# Mutating a minibinder against a DUF1364 domain-containing protein

The target was a DUF1364 domain-containing protein from Pseudomonadota.

Target sequence: MTDLRKLARGQPCQLRLPGICNHDNETTVLAHVKAGWCGSSKPPDICGIWMCSNCHDVFDGRRYSEYSRTELDAEALRALTQQLVWYVRHGVVRW

Starting binder sequence: SSEEEKEKAINEKLDTVKDNLEELGDEALSGKSKEEFKKKLEEIKNSKDYSVPKLFQILMEFLEALNKN

The two are predicted to dock like this:
Amino acid sequence: MTDLRKLARGQPCQLRLPGICNHDNETTVLAHVKAGWCGSSKPPDICGIWMCSNCHDVFDGRRYSEYSRTELDAEALRALTQQLVWYVRHGVVRW
Amino acid sequence: SSEEEKEKAINEKLDTVKDNLEELGDEALSGKSKEEFKKKLEEIKNSKDYSVPKLFQILMEFLEALNKN
């Protein structure tokens, strides 16, 4: 059984915001997407995105950037869909 | 302008999402969920209504259904 939070450790940041990303794989966590999300429940881990600490802080609004909310959300959607393809190709998920 | 650059960057990300969705959908998405997600993406691009949070909601609901398998 794959622990997706453990799997995220050491992974390259999938968000990779230019000018923000520190490219420090040791800071990578499985970040849950909250912006524009309407559920009251925590999203399942399959919906998390590998983010370095800097990208995570900017995405969650803890740190200022010049990126609009729409830009951040679009990058996150790209990152999640790319990560799902990675999961399938590496046998992490099957359907 | 920087506004035009931002719009171009958003559209490029949505194009990448479309490519990832096609690749993923060949092996992963149910026909109904795949069509629903693609319809919303097309509507956003055609109308320039960048409702990215709604796309996330639809995708997350689809993934929850798959995770139960």
């Amino acid at each position: 059984m794959t622990d997706l939070r453990k799997l995220a450790r050491g992974q390259p940041c999938q968000l990779r915001l230019p000018g923000i990303c520190n490219h420090d794989n040791e800071t990578t966590v499985l970040a849950h997407v909250k912006a524009g999300w309407c559920g009251s429940s925590k999203p399942p881990d399959i919906c998390g995105i590998w983010m370095c600490s800097n990208c995570h802080d900017v995405f969650d609004g803890r740190r200022y950037s010049e990126y609009s909310r729409t830009e951040l959300d679009a990058e996150a959607l790209r990152a999640l869909t790319q990560q799902l393809v990675w999961y399938v190709r590496h046998g992490v998920v099957r359907w | 302008s920087s506004e035009e650059e931002k719009e171009k960057a958003i559209n490029e990300k949505l194009d990448t999402v479309k490519d990832n969705l096609e690749e993923l959908g060949d092996e992963a998405l149910s026909g109904k969920s795949k069509e629903e997600f693609k319809k919303k993406l097309e509507e956003i691009k055609n109308s320039k209504d960048y409702s990215v949070p709604k796309l996330f909601q639809i995708l997350m609901e689809f993934l929850e259904a798959l995770n139960k398998n």

All structures and effects described here were computed rather than measured, so real binding may differ.

## Ala9 to Arg

Changing Ala9 to Arg, in the binder's first helix, was predicted to be harmless but no help. Alanine had made no lasting contact, whereas the long, positive arginine formed a salt bridge with the target's Glu71. The binder's Lys6 already paired with that glutamate, so a second partner may have had little to add. The starting design remained the parent, the best design so far and the basis for the next mutant.

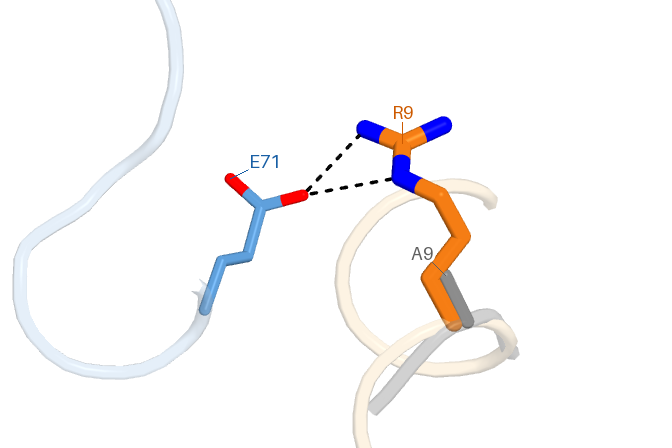
Ala9 to Arg beside the target's Glu71, with the old side chain in gray, the new one in orange and the target in blue. Throughout, dashed lines are the polar contacts of just the one model drawn; the text counts only contacts that most of the models share.

## Glu27 to Asp, Leu59 to Glu and Glu64 to Lys

This mutant had lower predicted affinity than the parent. Leu59, in the binder's third helix, had rested against the target's Leu80. Glutamate gave up that hydrophobic contact and, with the binder sitting in a shifted position, lay near the target's Asp73, which is also negative.

Binder residue 27 went from grazing the target's Val88 to grazing its Trp95, and residue 64 had no stable contact in either form. The charge at 59 seemed the likeliest problem, though it was not tested alone. The parent was kept.

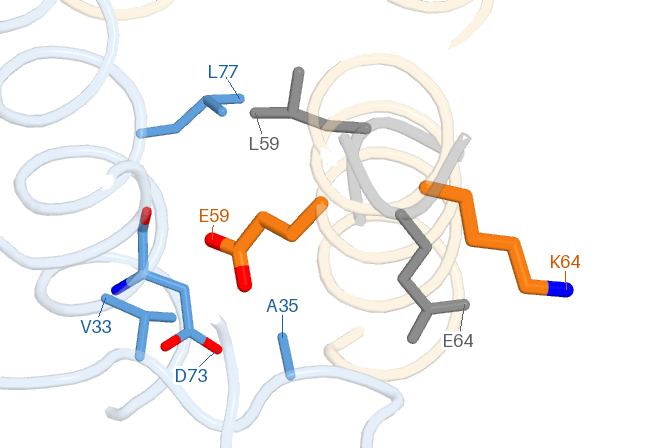
Leu59 to Glu and Glu64 to Lys, with the old binder laid onto the new pose and the target's Val33, Ala35, Asp73 and Leu77 drawn.

## Asn20 to Glu, Glu23 to Thr and Met60 to Pro

Together, these mutations were predicted to impair binding severely. In the binder's first helix, Asn20 had hydrogen-bonded to the target's Thr81, while Glu20 touched only Gln82. Thr23 reduced a salt bridge with the target's Arg89 to a hydrogen bond.

In the third helix, Met60 had lain against the target's Trp37 and Cys47, and proline held neither. Proline also lacks the backbone NH that a helix needs, so it may have distorted the binder, which settled in a different position. None of the mutations was retained.

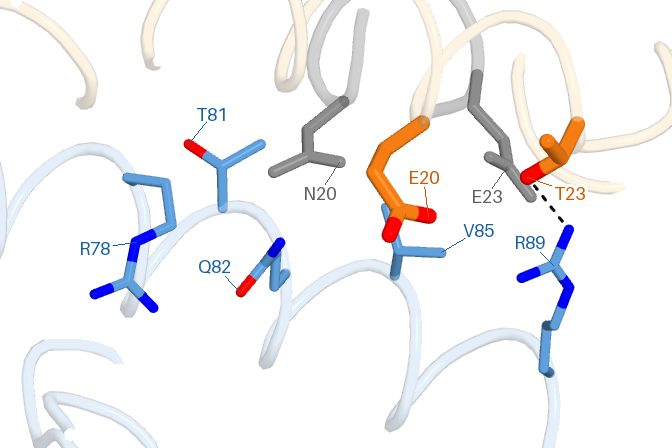
Asn20 to Glu and Glu23 to Thr, shown with the target's Arg78, Thr81, Gln82, Val85 and Arg89.

## Ile10 to Thr, Leu66 to Trp and Asn67 to Lys

Predicted affinity increased with this combination. Leu66, near the end of the binder's third helix, had contacted only the target's Trp95. Tryptophan spread across Ile46, Val93, Arg94 and Trp95 and hydrogen-bonded to the backbone of Arg94. Its broad ring and polar NH plausibly suited a patch offering both greasy side chains and exposed backbone.

The binder's Lys67 just brushed the target's Pro44, and Thr10 largely gave up the isoleucine's contacts with the target's Thr70 and Glu71. Trp66 was therefore the most likely contributor, but all three mutations went into the new parent together.

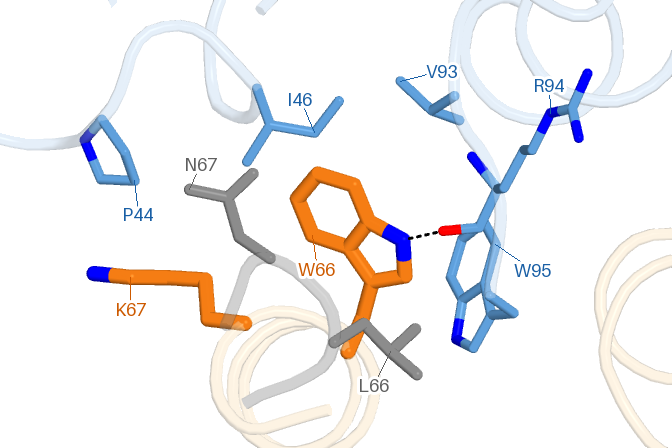
Leu66 to Trp and Asn67 to Lys beside the target's Pro44, Ile46, Val93, Arg94 and Trp95.

## Glu23 to Phe, Phe62 to His and Trp66 to His

The calculation disfavored this mutant. The binder's His66 kept the hydrogen bond to the target's Arg94 backbone and added one to Trp95, but its smaller ring no longer covered Ile46 or Val93. His62 only skimmed the target's Trp95, which Phe62 had pressed against.

The binder's Phe23 lay on the target's Val85, Val88 and Arg89 at the cost of a salt bridge, and the binder's Glu27 lost its pairing with Arg89 too. Hydrogen bonds apparently could not make up for the combined losses, and the parent stayed as it was.

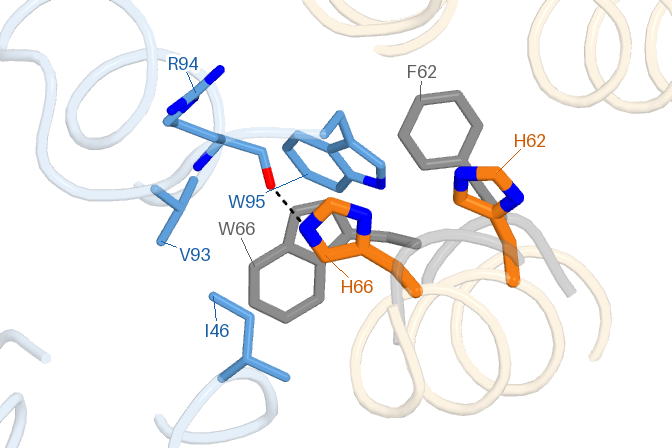
Trp66 to His and Phe62 to His, with the target's Ile46, Val93, Arg94 and Trp95.

## Asn20 to His

On its own, Asn20 to His was predicted to improve binding. Asparagine, midway along the binder's first helix, had touched and hydrogen-bonded to the target's Thr81. Histidine lay against both Thr81 and Gln82, although the hydrogen bond was not seen in this model.

A flat, polar ring may cover this polar stretch of target helix better than a small amide does. Contacts also came and went elsewhere, so the benefit need not have been entirely local. This mutant became the parent.

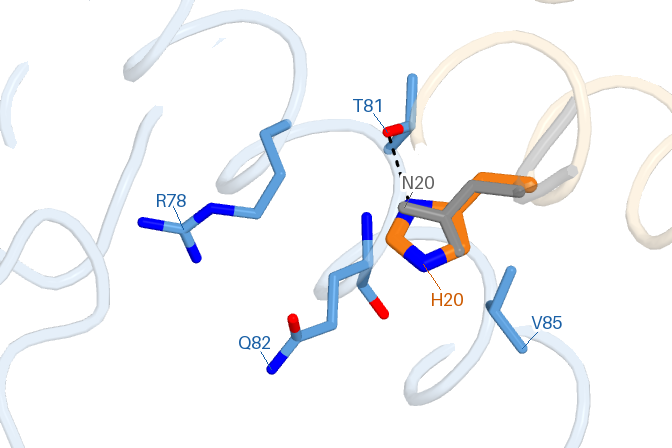
Asn20 to His next to the target's Arg78, Thr81, Gln82 and Val85.

## Lys13 to Glu, Glu27 to Val and Ala28 to Leu

Predicted affinity fell sharply after these changes to the binder's first helix. Lys13 had touched the target's Ala74 and formed a salt bridge with Glu75. Reversing its charge removed both interactions and left Glu13 barely reaching another acidic target residue, Glu71.

The binder's Val27 traded a salt bridge with the target's Arg89 for contact with Val88, while Leu28 reached Trp95 as well as Val88. The added hydrophobic contact evidently did not rescue a mutant missing both charge pairs, and it was dropped.

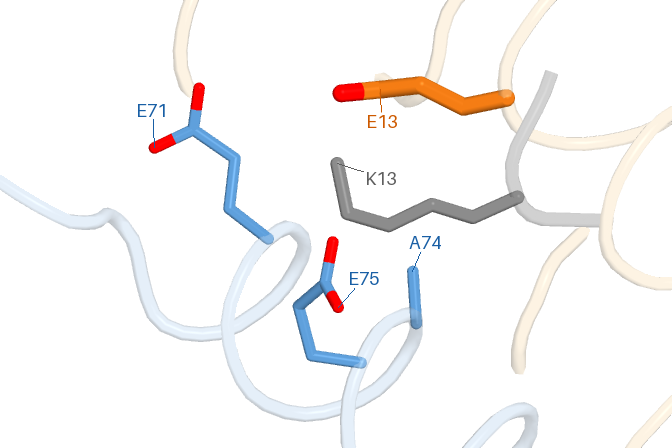
Lys13 to Glu, shown with the target's Glu71, Ala74 and Glu75.

## Ala28 to Ile

This single mutation was predicted to be harmful. The binder's Ala28 had touched the target's Val88, and isoleucine touched both Val88 and Trp95. No contact was lost, so the contacts did not explain the result.

Leucine here had also been part of a disfavored mutant, suggesting that extra bulk was unwelcome despite the hydrophobic surroundings. The parent kept its alanine.

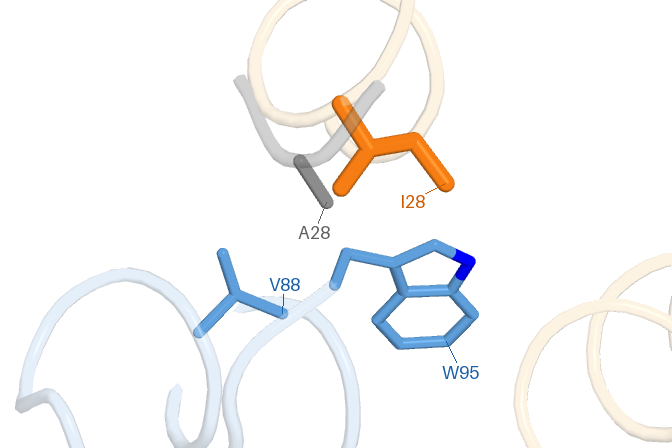
Ala28 to Ile beside the target's Val88 and Trp95.

## Phe56 to Trp

Swapping Phe56 for Trp left predicted affinity about the same. Phenylalanine, in the binder's third helix, had sat against the target's Trp37 and Leu77. Tryptophan kept Leu77, left Trp37, reached Val33, Ala35, Gly36, Ala76 and Leu80, and hydrogen-bonded to the backbone of Asp73. Meanwhile the binder's Met60 lost touch with the target's Cys38.

The site had room for a larger ring, but a wider footprint brought no clear gain, and the mutation was not carried forward.

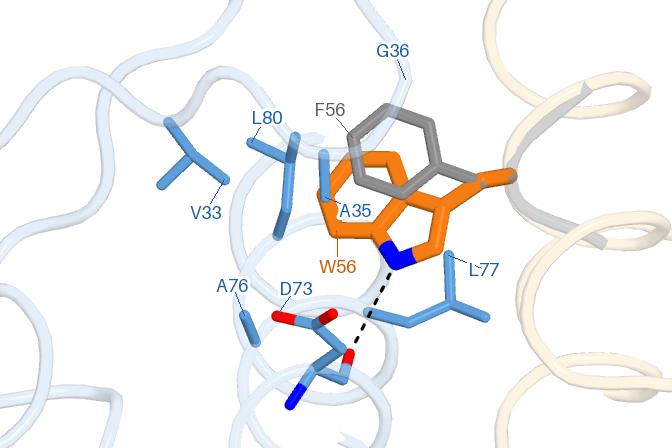
Phe56 to Trp among the target's Val33, Ala35, Gly36, Asp73, Ala76, Leu77 and Leu80.

## His20 to Gly, Trp66 to Leu and Lys67 to Asn

These three mutations were predicted to weaken binding. Without a side chain, the binder's Gly20 scarcely met the target's Thr81 and Val85, where histidine had covered Thr81 and Gln82. Glycine also tends to destabilize helices.

In the parent, Trp66 had contacted the target's Ile46, Val88, Val92 and Trp95, but leucine only grazed Trp95. Asn67 lost the lysine's contact with that same target residue. The result fitted the idea that both rings mattered, without separating their contributions. The parent was unchanged.

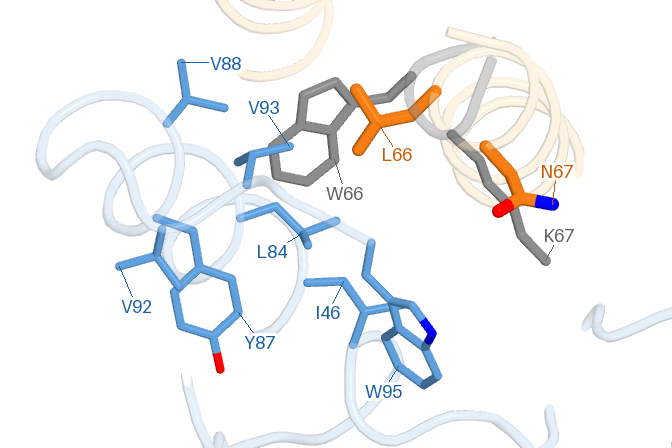
Trp66 to Leu and Lys67 to Asn, with target residues including Ile46, Val88, Val92 and Trp95.

## Phe56 to Arg, Lys68 to Asn and Asn69 to Gln

The calculation favored this mutant. The binder's Arg56 preserved the phenylalanine's contacts with the target's Trp37 and Leu77 and added a salt bridge to Asp73. Arginine can lay its long stem and flat end against nonpolar groups while offering a positive charge, which may be why it helped where tryptophan had not.

Binder residues 68 and 69 had no stable target contact before or after. That pointed to Arg56 without isolating it, and all three mutations passed into the new parent.

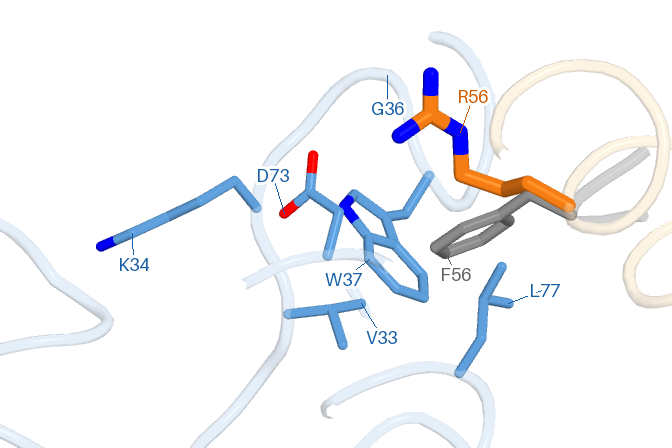
Phe56 to Arg, shown with target residues including Trp37, Asp73 and Leu77.

## Leu55 to Arg

Predicted affinity decreased when Leu55 became Arg. Both side chains, in the binder's third helix, made only glancing contact with the target's Leu77, and the arginine found no charged partner. Farther away, the binder's Trp66 lost contact with the target's Val93.

These small changes offered no clear explanation. Leucine may have been supporting the binder's own fold, and it stayed in the parent.

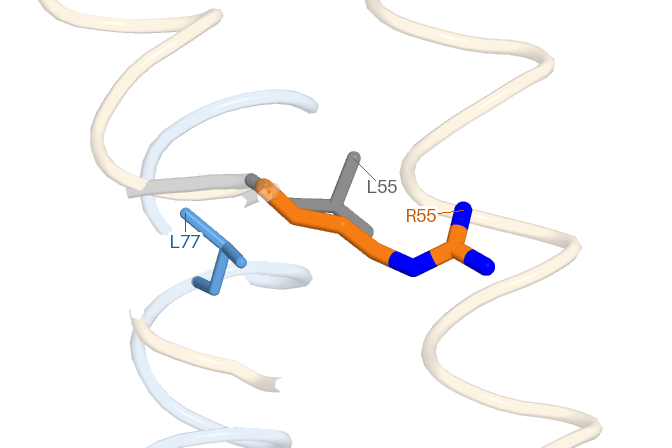
Leu55 to Arg near the target's Leu77.

## Glu27 to Asp, Val52 to Leu and Leu59 to Phe

This set was predicted to be very harmful. The binder's shorter Asp27 lost the salt bridge to the target's Arg89. Leu52 left the target's Ala74 for Val33, Ala35 and Asp73, and made a backbone hydrogen bond with Asp73. Phe59 added the target's Cys47 and Leu77 to the leucine's contacts with Leu80 and Thr81.

However, the binder's Leu14, Leu21 and Ala28 all lost target contacts. Bulkier residues in the third helix may have disturbed how the first helix sat, compounding the lost charge pair. The mutant was set aside.

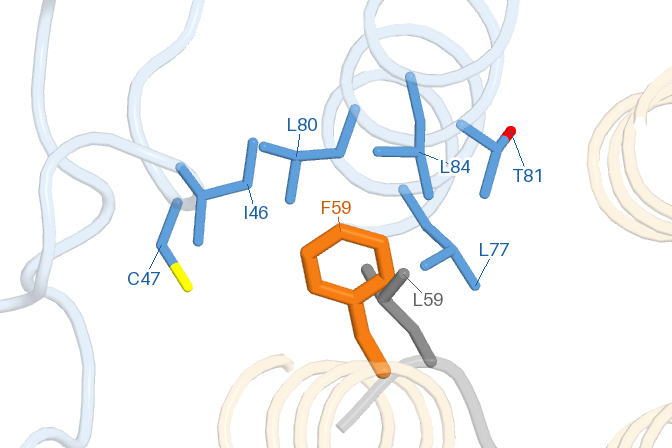
Leu59 to Phe amid the target's Ile46, Cys47, Leu77, Leu80, Thr81 and Leu84.

## Glu23 to Ala

Trimming Glu23 to Ala was predicted to be harmless. The binder's glutamate had formed a salt bridge with the target's Arg89, whereas alanine only brushed Val85 and Arg89.

The binder's Glu27 also paired with that arginine, which may have made Glu23 dispensable. It followed that position 23 was a doubtful culprit in the earlier mutants that changed it. With nothing gained, the parent kept Glu23.

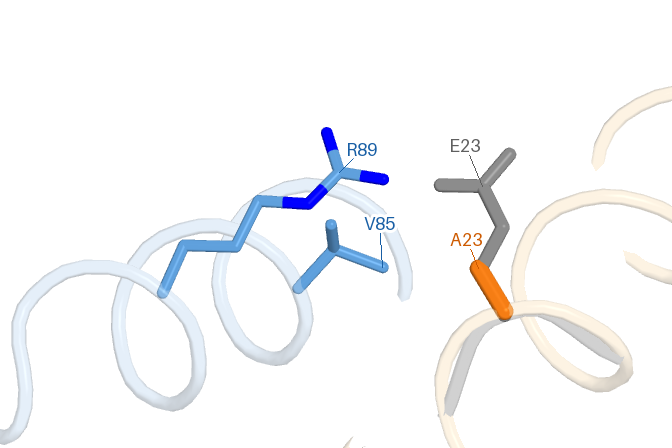
Glu23 to Ala beside the target's Val85 and Arg89.

## Leu21 to Val, Glu23 to Asp and Leu24 to Lys

The calculation strongly disfavored this mutant and could not place it reliably on the target, so its contacts were unknown. In the parent, Leu21 had touched the target's Thr81, Glu23 had paired with Arg89, and Leu24 had nestled against Leu84 and Val85.

Since position 23 had tolerated alanine, suspicion fell on the two leucines. Lys24 would have pushed a charge onto a hydrophobic patch, and Val21 would have offered less reach. The parent was retained.

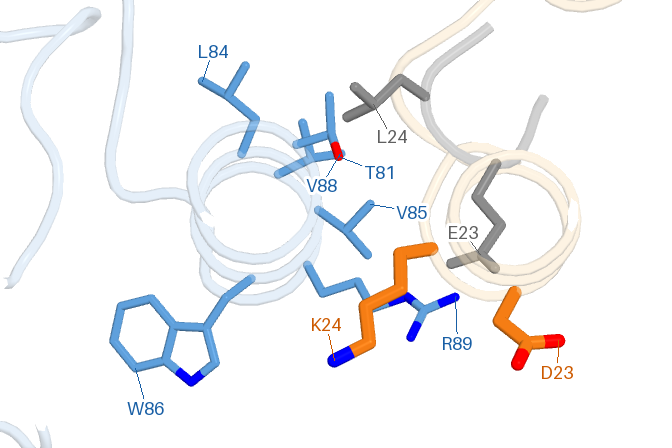
Leu24 to Lys and Glu23 to Asp, with the mutant laid onto the parent's pose and target residues including Leu84, Val85 and Arg89 drawn.

## Lys13 to Arg, Leu21 to Met and Leu24 to Phe

Predicted affinity was lower for this mutant. The binder's Arg13 kept the salt bridge to the target's Glu75 but came close to the positive Arg78. Met21 touched the target's Thr81 just as leucine had, and Phe24 kept Leu84 while exchanging Val85 for Val88.

Charge repulsion or a poorer fit at 24 could have been responsible, even though each mutation preserved the general chemistry of its position. None was adopted.

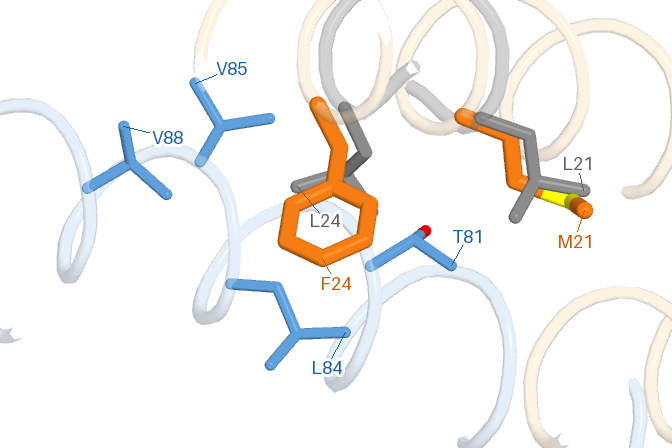
Leu24 to Phe and Leu21 to Met, with the target's Thr81, Leu84, Val85 and Val88.

## What the predictions favored for this target

The best design combined Ile10 to Thr, Asn20 to His, Phe56 to Arg, Leu66 to Trp, Asn67 to Lys, Lys68 to Asn and Asn69 to Gln. Its interface was modelled with confidence, and its predicted affinity was far higher than that of the starting design.

Final binder sequence: SSEEEKEKATNEKLDTVKDHLEELGDEALSGKSKEEFKKKLEEIKNSKDYSVPKLRQILMEFLEAWKNQ

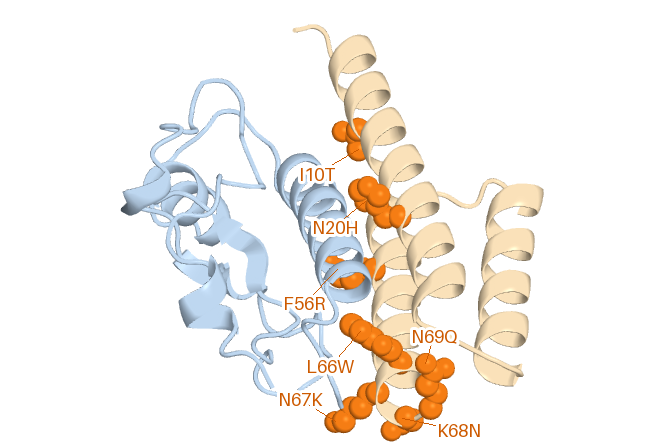
The final complex, with the target in pale blue, the binder in pale orange and the side chains that differ from the start as orange spheres.

The predictions favored two binder helices lying along the target helix that includes Ala74 through Arg89. The hydrophobic center was carried by the binder's Val17, Leu24, Leu59 and Leu63, against the target's Leu77, Leu80, Leu84 and Val85, with the binder's Met60 reaching Trp37. Medium-sized aliphatic side chains suited this region: mutants with a charge or an aromatic ring at 24 or 59 were all disfavored, though each carried other mutations.

Around that center, the calculation preferred a histidine at binder position 20 against the target's Thr81 and Gln82, a small residue at 28 beside Val88, and a large aromatic at 66 near Val93 and Trp95. The best design also matched target charges, with its Lys13 facing Glu75, its Arg56 facing Asp73 and its Glu27 facing Arg89. Extra salt bridges from binder positions 9 and 23, to partners already paired, made little predicted difference.

The clearest changes to avoid, because they were tested alone, were isoleucine at binder position 28 and arginine at 55. The combined mutants also argued against like charges near the target's Asp73, Glu75 or Arg78, a shortened acid at binder position 27, and proline or glycine within the binder's contact helices.